The target is a bacterial universal stress protein.

Target sequence: MEYKHIICPIDGSEISDVALKHAAYLSKASGAQLTVLHVVEKWYRAAGMVTNSEEWSTIHEDWLSKGRELLETTANRLRDEGLHNIETVLREGDASHEIVAISVEHRADLIVMATHRYSPMGKLFMGSVIDRVTKKSPCPILWVF

Starting minibinder: MLLEKLKKLAEKYNLSYEEEGDAAAIKLDEDGEIIVDIDENPDVISIPANFEEYEEVIDEAIKLFLDYAQ

In silico complex, binder last:
Amino acid sequence: MEYKHIICPIDGSEISDVALKHAAYLSKASGAQLTVLHVVEKWYRAAGMVTNSEEWSTIHEDWLSKGRELLETTANRLRDEGLHNIETVLREGDASHEIVAISVEHRADLIVMATHRYSPMGKLFMGSVIDRVTKKSPCPILWVF
Amino acid sequence: MLLEKLKKLAEKYNLSYEEEGDAAAIKLDEDGEIIVDIDENPDVISIPANFEEYEEVIDEAIKLFLDYAQ
């Protein structure tokens, strides 16, 4: 395997941790740099849950802080397990857009990420994130469901 | 050819194989759970998070896919 740049989005869920285990193994096996990505989405603004700018700013800062903590904790664990060619990236915005953008910026040659899949007869769940990442990805994808 | 190798992999482990166009799946049986799902257009592989009994065939399928997709 001659993969050089692997992207793995995480959100702290059990399934994203399984995806990360696969990404970490492949990174060790190939020598590829592993970019661990977390995207803080802004759906709470679209859902109309914000009553004023101070409440929005407080909620947003809390989510950013949790995202930084998730990435720091994850990176420390991976380094303790012997994986040193890693980078963490925190992004804000639409998850599918940011995943594709970071993959282009890093010249990624593999994306490893979790998804929820409902149909055993189908290939992939047709959710907006899955559909957009699959259609726009600059590289192959390993989905963990 | 990736799909031919995937079919032989399913036969090696006595698992069911289903193919449609550029996509294929290795399954427990004709109506069973999907163990590996590959689409050559675009280059995608899907694996279940919790199938420890089949980790060996899943790992072999991942290797076949990654070697092909390079």

Every structure and binding effect here is a model prediction, and experiments might show something different.

## Position 23

Does A23D hurt the binder's binding?

Prediction: No, it helps. Neither Ala23 nor Asp23, in the binder's second strand, keeps steady contact with the target. Elsewhere, binder Ile62 comes to rest against target Leu142, so the benefit may be indirect. A23D is carried forward.

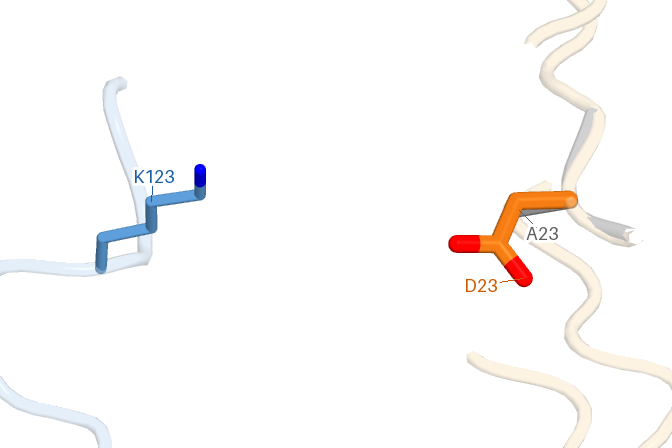
A23D near target Lys123, with the old side chain gray, the new one orange and target residues blue. Throughout, dashed lines are the polar contacts of just the one model drawn; only those that persist from model to model count as bonds in the text.

## Position 62

Does the I62A variant bind less well than the best design so far?

Prediction: Yes, far less well. In the binder's second helix, Ile62 reaches target Leu142, whereas Ala62 meets Leu26 instead. Binder Asp59 and Lys63 find new contacts around target His22, Tyr25 and Leu26, but these apparently cannot replace a large hydrophobic side chain against Leu142. Ile62 stays.

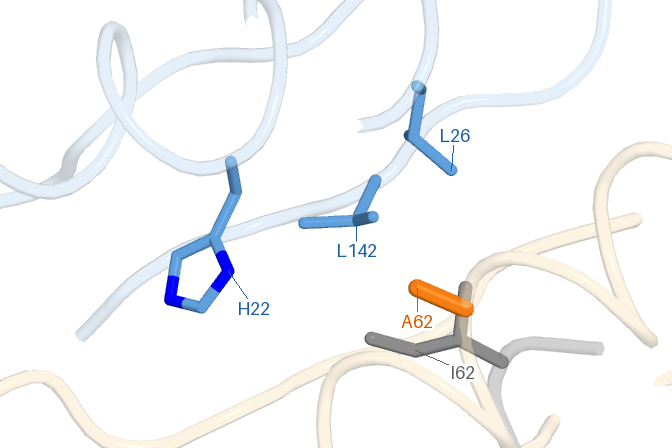
I62A with target His22, Leu26 and Leu142.

## Position 65

If we make F65P, do we lose affinity?

Prediction: Yes, affinity falls sharply. Binder Phe65, in the same helix, lies against target Pro140, and the variant cannot be placed reliably on the target. Proline removes the aromatic ring and lacks the backbone NH a helix needs; either could be responsible. Phe65 stays.

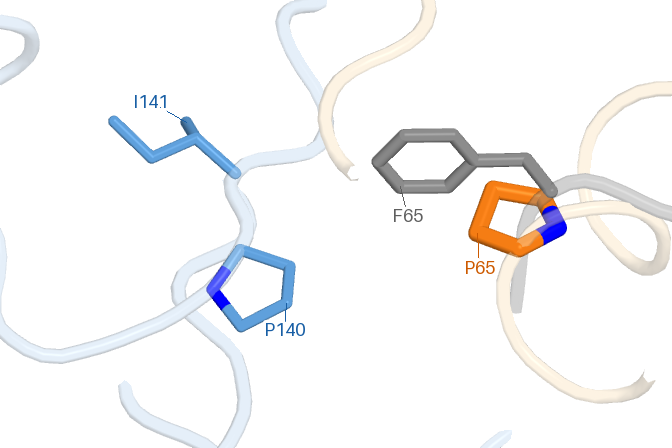
F65P laid onto the earlier design's pose, with target Pro140 and Ile141.

## Position 45

Is this a worse binder after I45R than the best design so far?

Prediction: Yes, much worse. Ile45, in the binder's fourth strand, makes backbone hydrogen bonds with target Ile141 and Trp143 while its side chain meets Leu142. With arginine, no dependable binding arrangement emerges. A long, charged side chain probably suits this hydrophobic strand pairing poorly, and we keep Ile45.

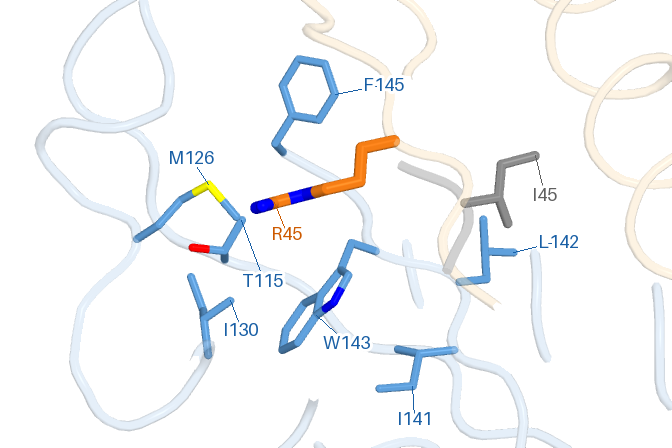
I45R laid onto the earlier design's pose, with target residues including Ile141, Leu142 and Trp143.

## Position 43

So if I introduce D43L, does binding go down?

Prediction: No, it goes up. This binder loop position keeps its backbone hydrogen bond to target Ile141 but loses contact with Pro140. Binder Pro42 gains target Cys139 and Ile141, while binder Pro48 eases away from Phe145. Removing a charge beside a nonpolar surface may be what helps. D43L is carried forward.

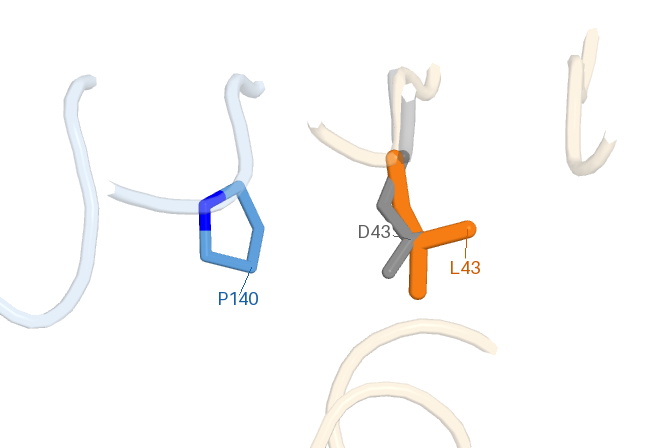
D43L with target Pro140.

## Position 50

If N50Q were made, would you call the result a stronger or weaker binder?

Prediction: Neither; it is comparable. Asn50, in a binder loop, only grazes target Val18, and Gln50 has no lasting contact. Exchanging similar amides at the rim seems to matter little, even though binder Pro42 loses target Cys139. We keep Asn50.

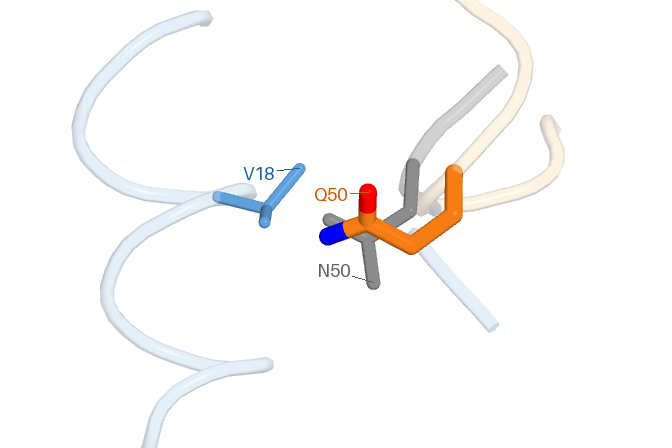
N50Q with target Val18.

## Position 45 again

Does I45M hurt binding?

Prediction: Yes, it hurts. Binder Met45 retains the backbone bonds to target Ile141 and Trp143 and the contact with Leu142, though binder Pro42 loses Ile141. Hydrophobicity alone seems insufficient: isoleucine's branched, strand-favoring shape may hold this segment better than flexible methionine or arginine. Ile45 stays.

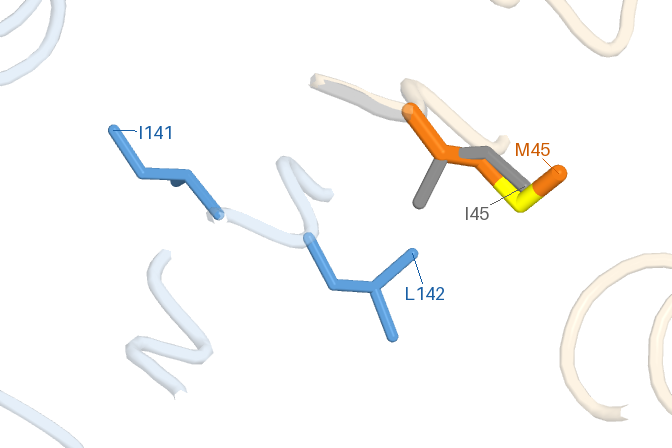
I45M with target Ile141 and Leu142.

## Position 66

Does the L66K variant bind less well than the best design so far?

Prediction: Yes, far less well. From the binder's second helix, Leu66 nestles among target Met1, Tyr3, Leu26 and Leu110, with a backbone hydrogen bond to Tyr3. The lysine variant has no trustworthy position on the target, probably because burying a charge in this hydrophobic pocket is costly. Leu66 stays.

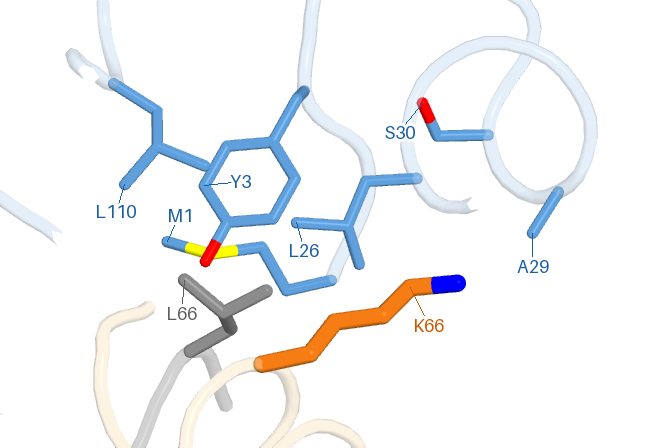
L66K with target residues including Met1, Tyr3, Leu26 and Leu110.

## Position 46

If we make S46G, do we lose affinity?

Prediction: No, we gain it. Ser46, in the binder's pairing strand, sits against target Phe145, while Gly46 merely brushes Trp143 and Phe145. Binder Glu33 gains target Pro120, and binder Pro42 exchanges Cys139 for Thr134. Removing the side chain may let the binder settle more comfortably around the aromatic rings. S46G is carried forward.

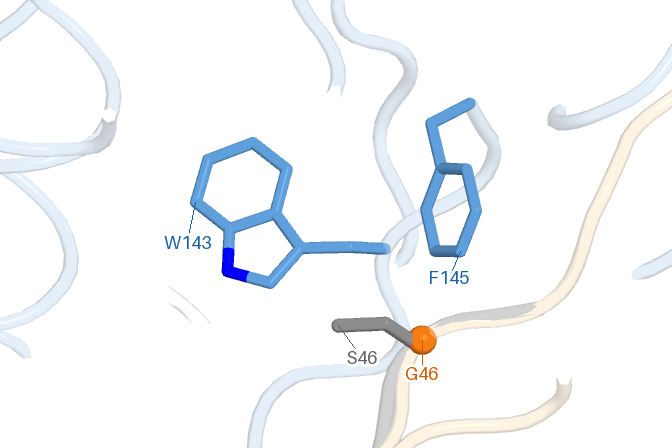
S46G with target Trp143 and Phe145.

## Position 48

Is this a worse binder after P48F than the best design so far?

Prediction: Yes, much worse. Pro48, at the end of the pairing strand, touches target Phe145 only lightly, yet with phenylalanine the binder's placement becomes uncertain. Proline may matter more for shaping the backbone than for its own contact. We keep it.

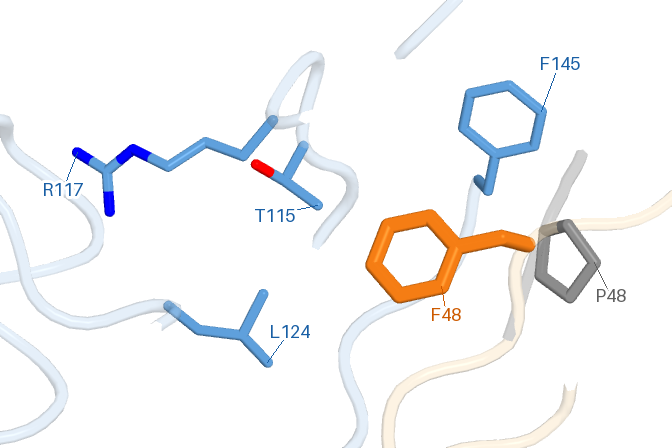
P48F with target Thr115, Arg117, Leu124 and Phe145.

## Positions 40 and 44

So if I introduce E40L/V44N, does binding go down?

Prediction: No, it goes up. Binder loop position 40 has no steady target contact before or after. In the pairing strand, Val44 meets target Trp143, and Asn44 meets both Trp143 and Ile141. Binder Glu18 and Asp23 gain target Met121, Ile34 replaces Glu33 against target Pro120, and Pro42 loses target Ser137 and Ile141. Neither mutation can be credited alone, and both are carried forward.

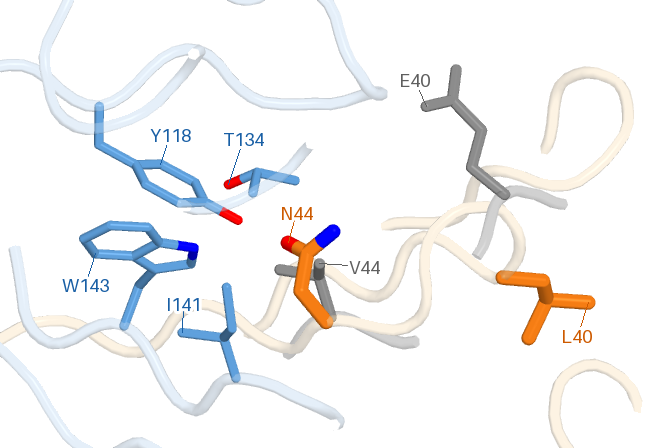
E40L/V44N with target Tyr118, Thr134, Ile141 and Trp143.

## Position 37

If D37M were made, would you call the result a stronger or weaker binder?

Prediction: Weaker. Asp37, in the binder's third strand, lies against target Tyr118 and Pro120 and hydrogen-bonds to Tyr118 and the Met121 backbone. Met37 turns to Gly122, Trp143 and Phe145 instead, and binder Asp39 loses its bond to the Gly122 backbone. New polar links, from binder Asp23 to target Lys123 and binder Asn44 to Trp143, apparently do not replace this grip on the target's loop. Asp37 stays.

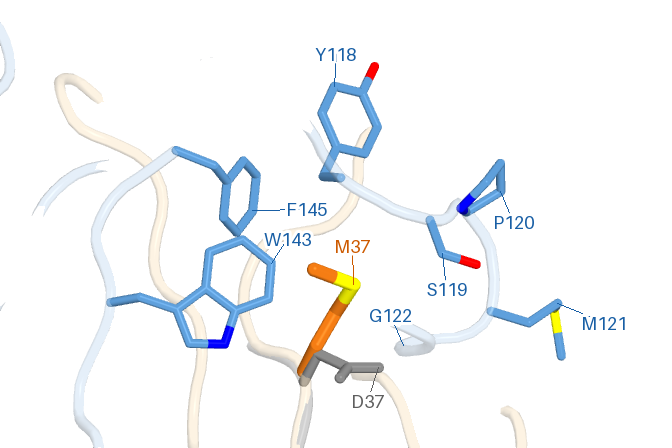
D37M with target residues including Tyr118, Pro120, Met121, Gly122, Trp143 and Phe145.

## Position 24

Does A24M hurt binding?

Prediction: No, binding is essentially unchanged. In the binder's second strand, alanine and methionine both just skim target Met121, so the longer side chain finds no useful new surface. We keep Ala24.

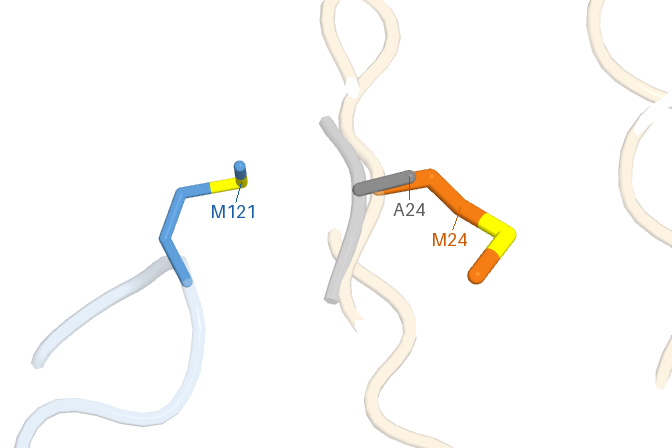
A24M with target Met121.

## Positions 44 and 46

Does the N44I/G46I variant bind less well than the best design so far?

Prediction: Yes, far less well. Binder Ile44 contacts target Ile141 and Trp143, as Asn44 does. Ile46 presses against target Tyr118, Trp143 and Phe145, but Gly46's backbone hydrogen bond to Tyr118 disappears. Binder Glu18 and Asp23 lose target Met121, and binder Ile34 loses Phe145. Crowding at 46 would fit the earlier gain with glycine, though this variant cannot separate the two mutations. Neither is kept.

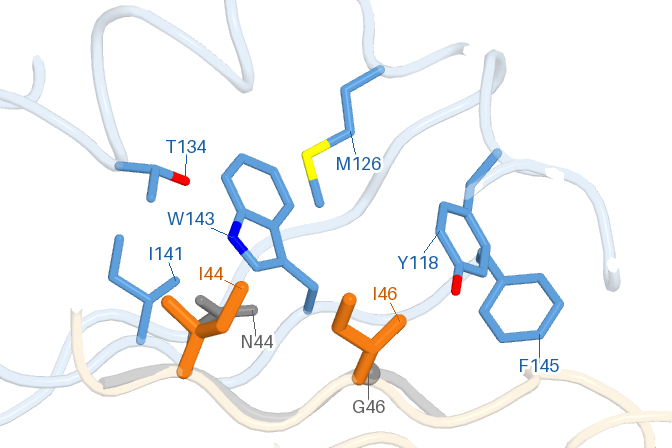
N44I/G46I with target residues including Tyr118, Ile141, Trp143 and Phe145.

## Position 42

If we make P42H, do we lose affinity?

Prediction: No, affinity is kept. Either ring in this binder loop rests against target Thr134. Binder Asn44 gains hydrogen bonds to target Thr134 and Trp143, while binder Asp39 loses its bond to the Gly122 backbone, and these changes may offset each other. Pro42 stays.

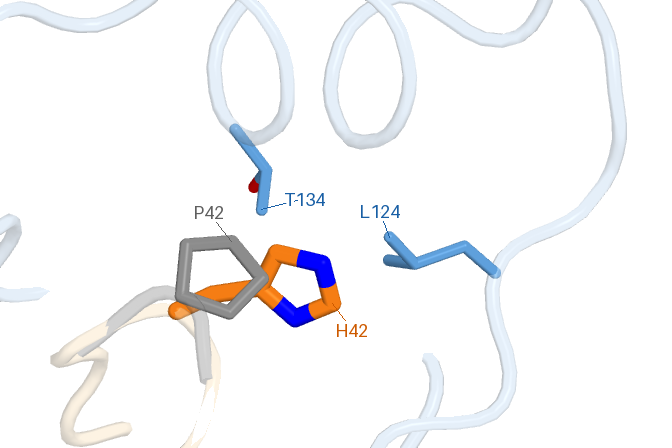
P42H with target Leu124 and Thr134.

## Position 48 again

Is this a worse binder after P48W than the best design so far?

Prediction: Yes, it binds worse. Binder Trp48 contacts target Phe145, as Pro48 now does, but binder Glu18 and Asp23 lose target Met121, and Ile34 loses target Pro120. Both aromatic replacements fall short, consistent with proline helping to set the backbone's shape. Pro48 stays.

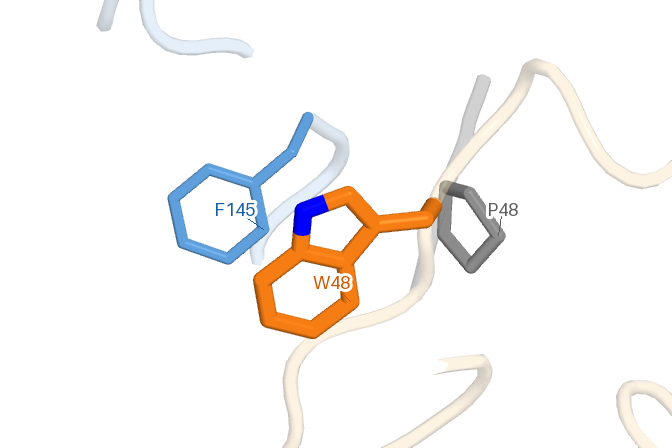
P48W with target Phe145.

## What this target wants

The best design overall carries A23D/E40L/D43L/V44N/S46G. It is predicted to bind far better than the starting design, with a confidently modelled interface.

Final sequence: MLLEKLKKLAEKYNLSYEEEGDDAAIKLDEDGEIIVDIDLNPLNIGIPANFEEYEEVIDEAIKLFLDYAQ

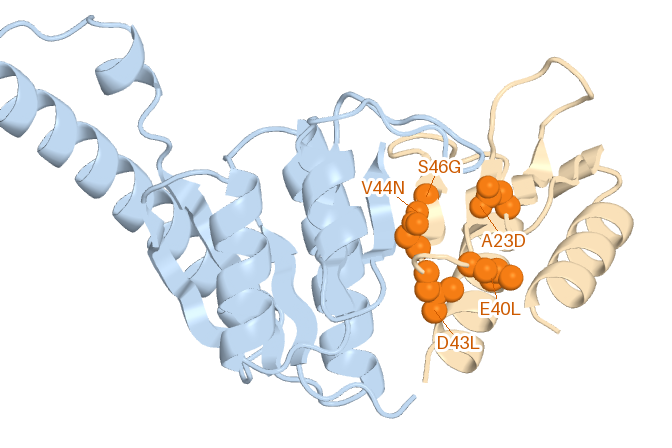
The final complex, with the target pale blue, the binder pale orange and side chains that differ from the start as orange spheres.

The predictions favor a binder that pairs with the target's strand from Ile141 to Phe145, through backbone hydrogen bonds from binder Leu43, Ile45, Ile47 and Ala49. Along this stretch they prefer leucine to aspartate at 43, branched isoleucine at 45, glycine at 46 and proline at 48. Asn44 is favored together with Leu40.

The binder's second helix supplies hydrophobic support: Ile62 against target Leu142, Phe65 against Pro140, and Leu66 in the pocket formed by Met1, Tyr3, Leu26 and Leu110. The target's loop from Tyr118 to Gly122 favors a polar partner, with binder Asp37 supplying hydrogen bonds. Asp23 is also favored, though its benefit may be indirect. Binder positions 24, 42 and 50 tolerate the replacements tried.

The predictions argue against positive charges at binder positions 45 and 66, methionine at 37 or 45, alanine at 62, proline at 65, aromatic rings at 48, and isoleucines at 44 and 46 together.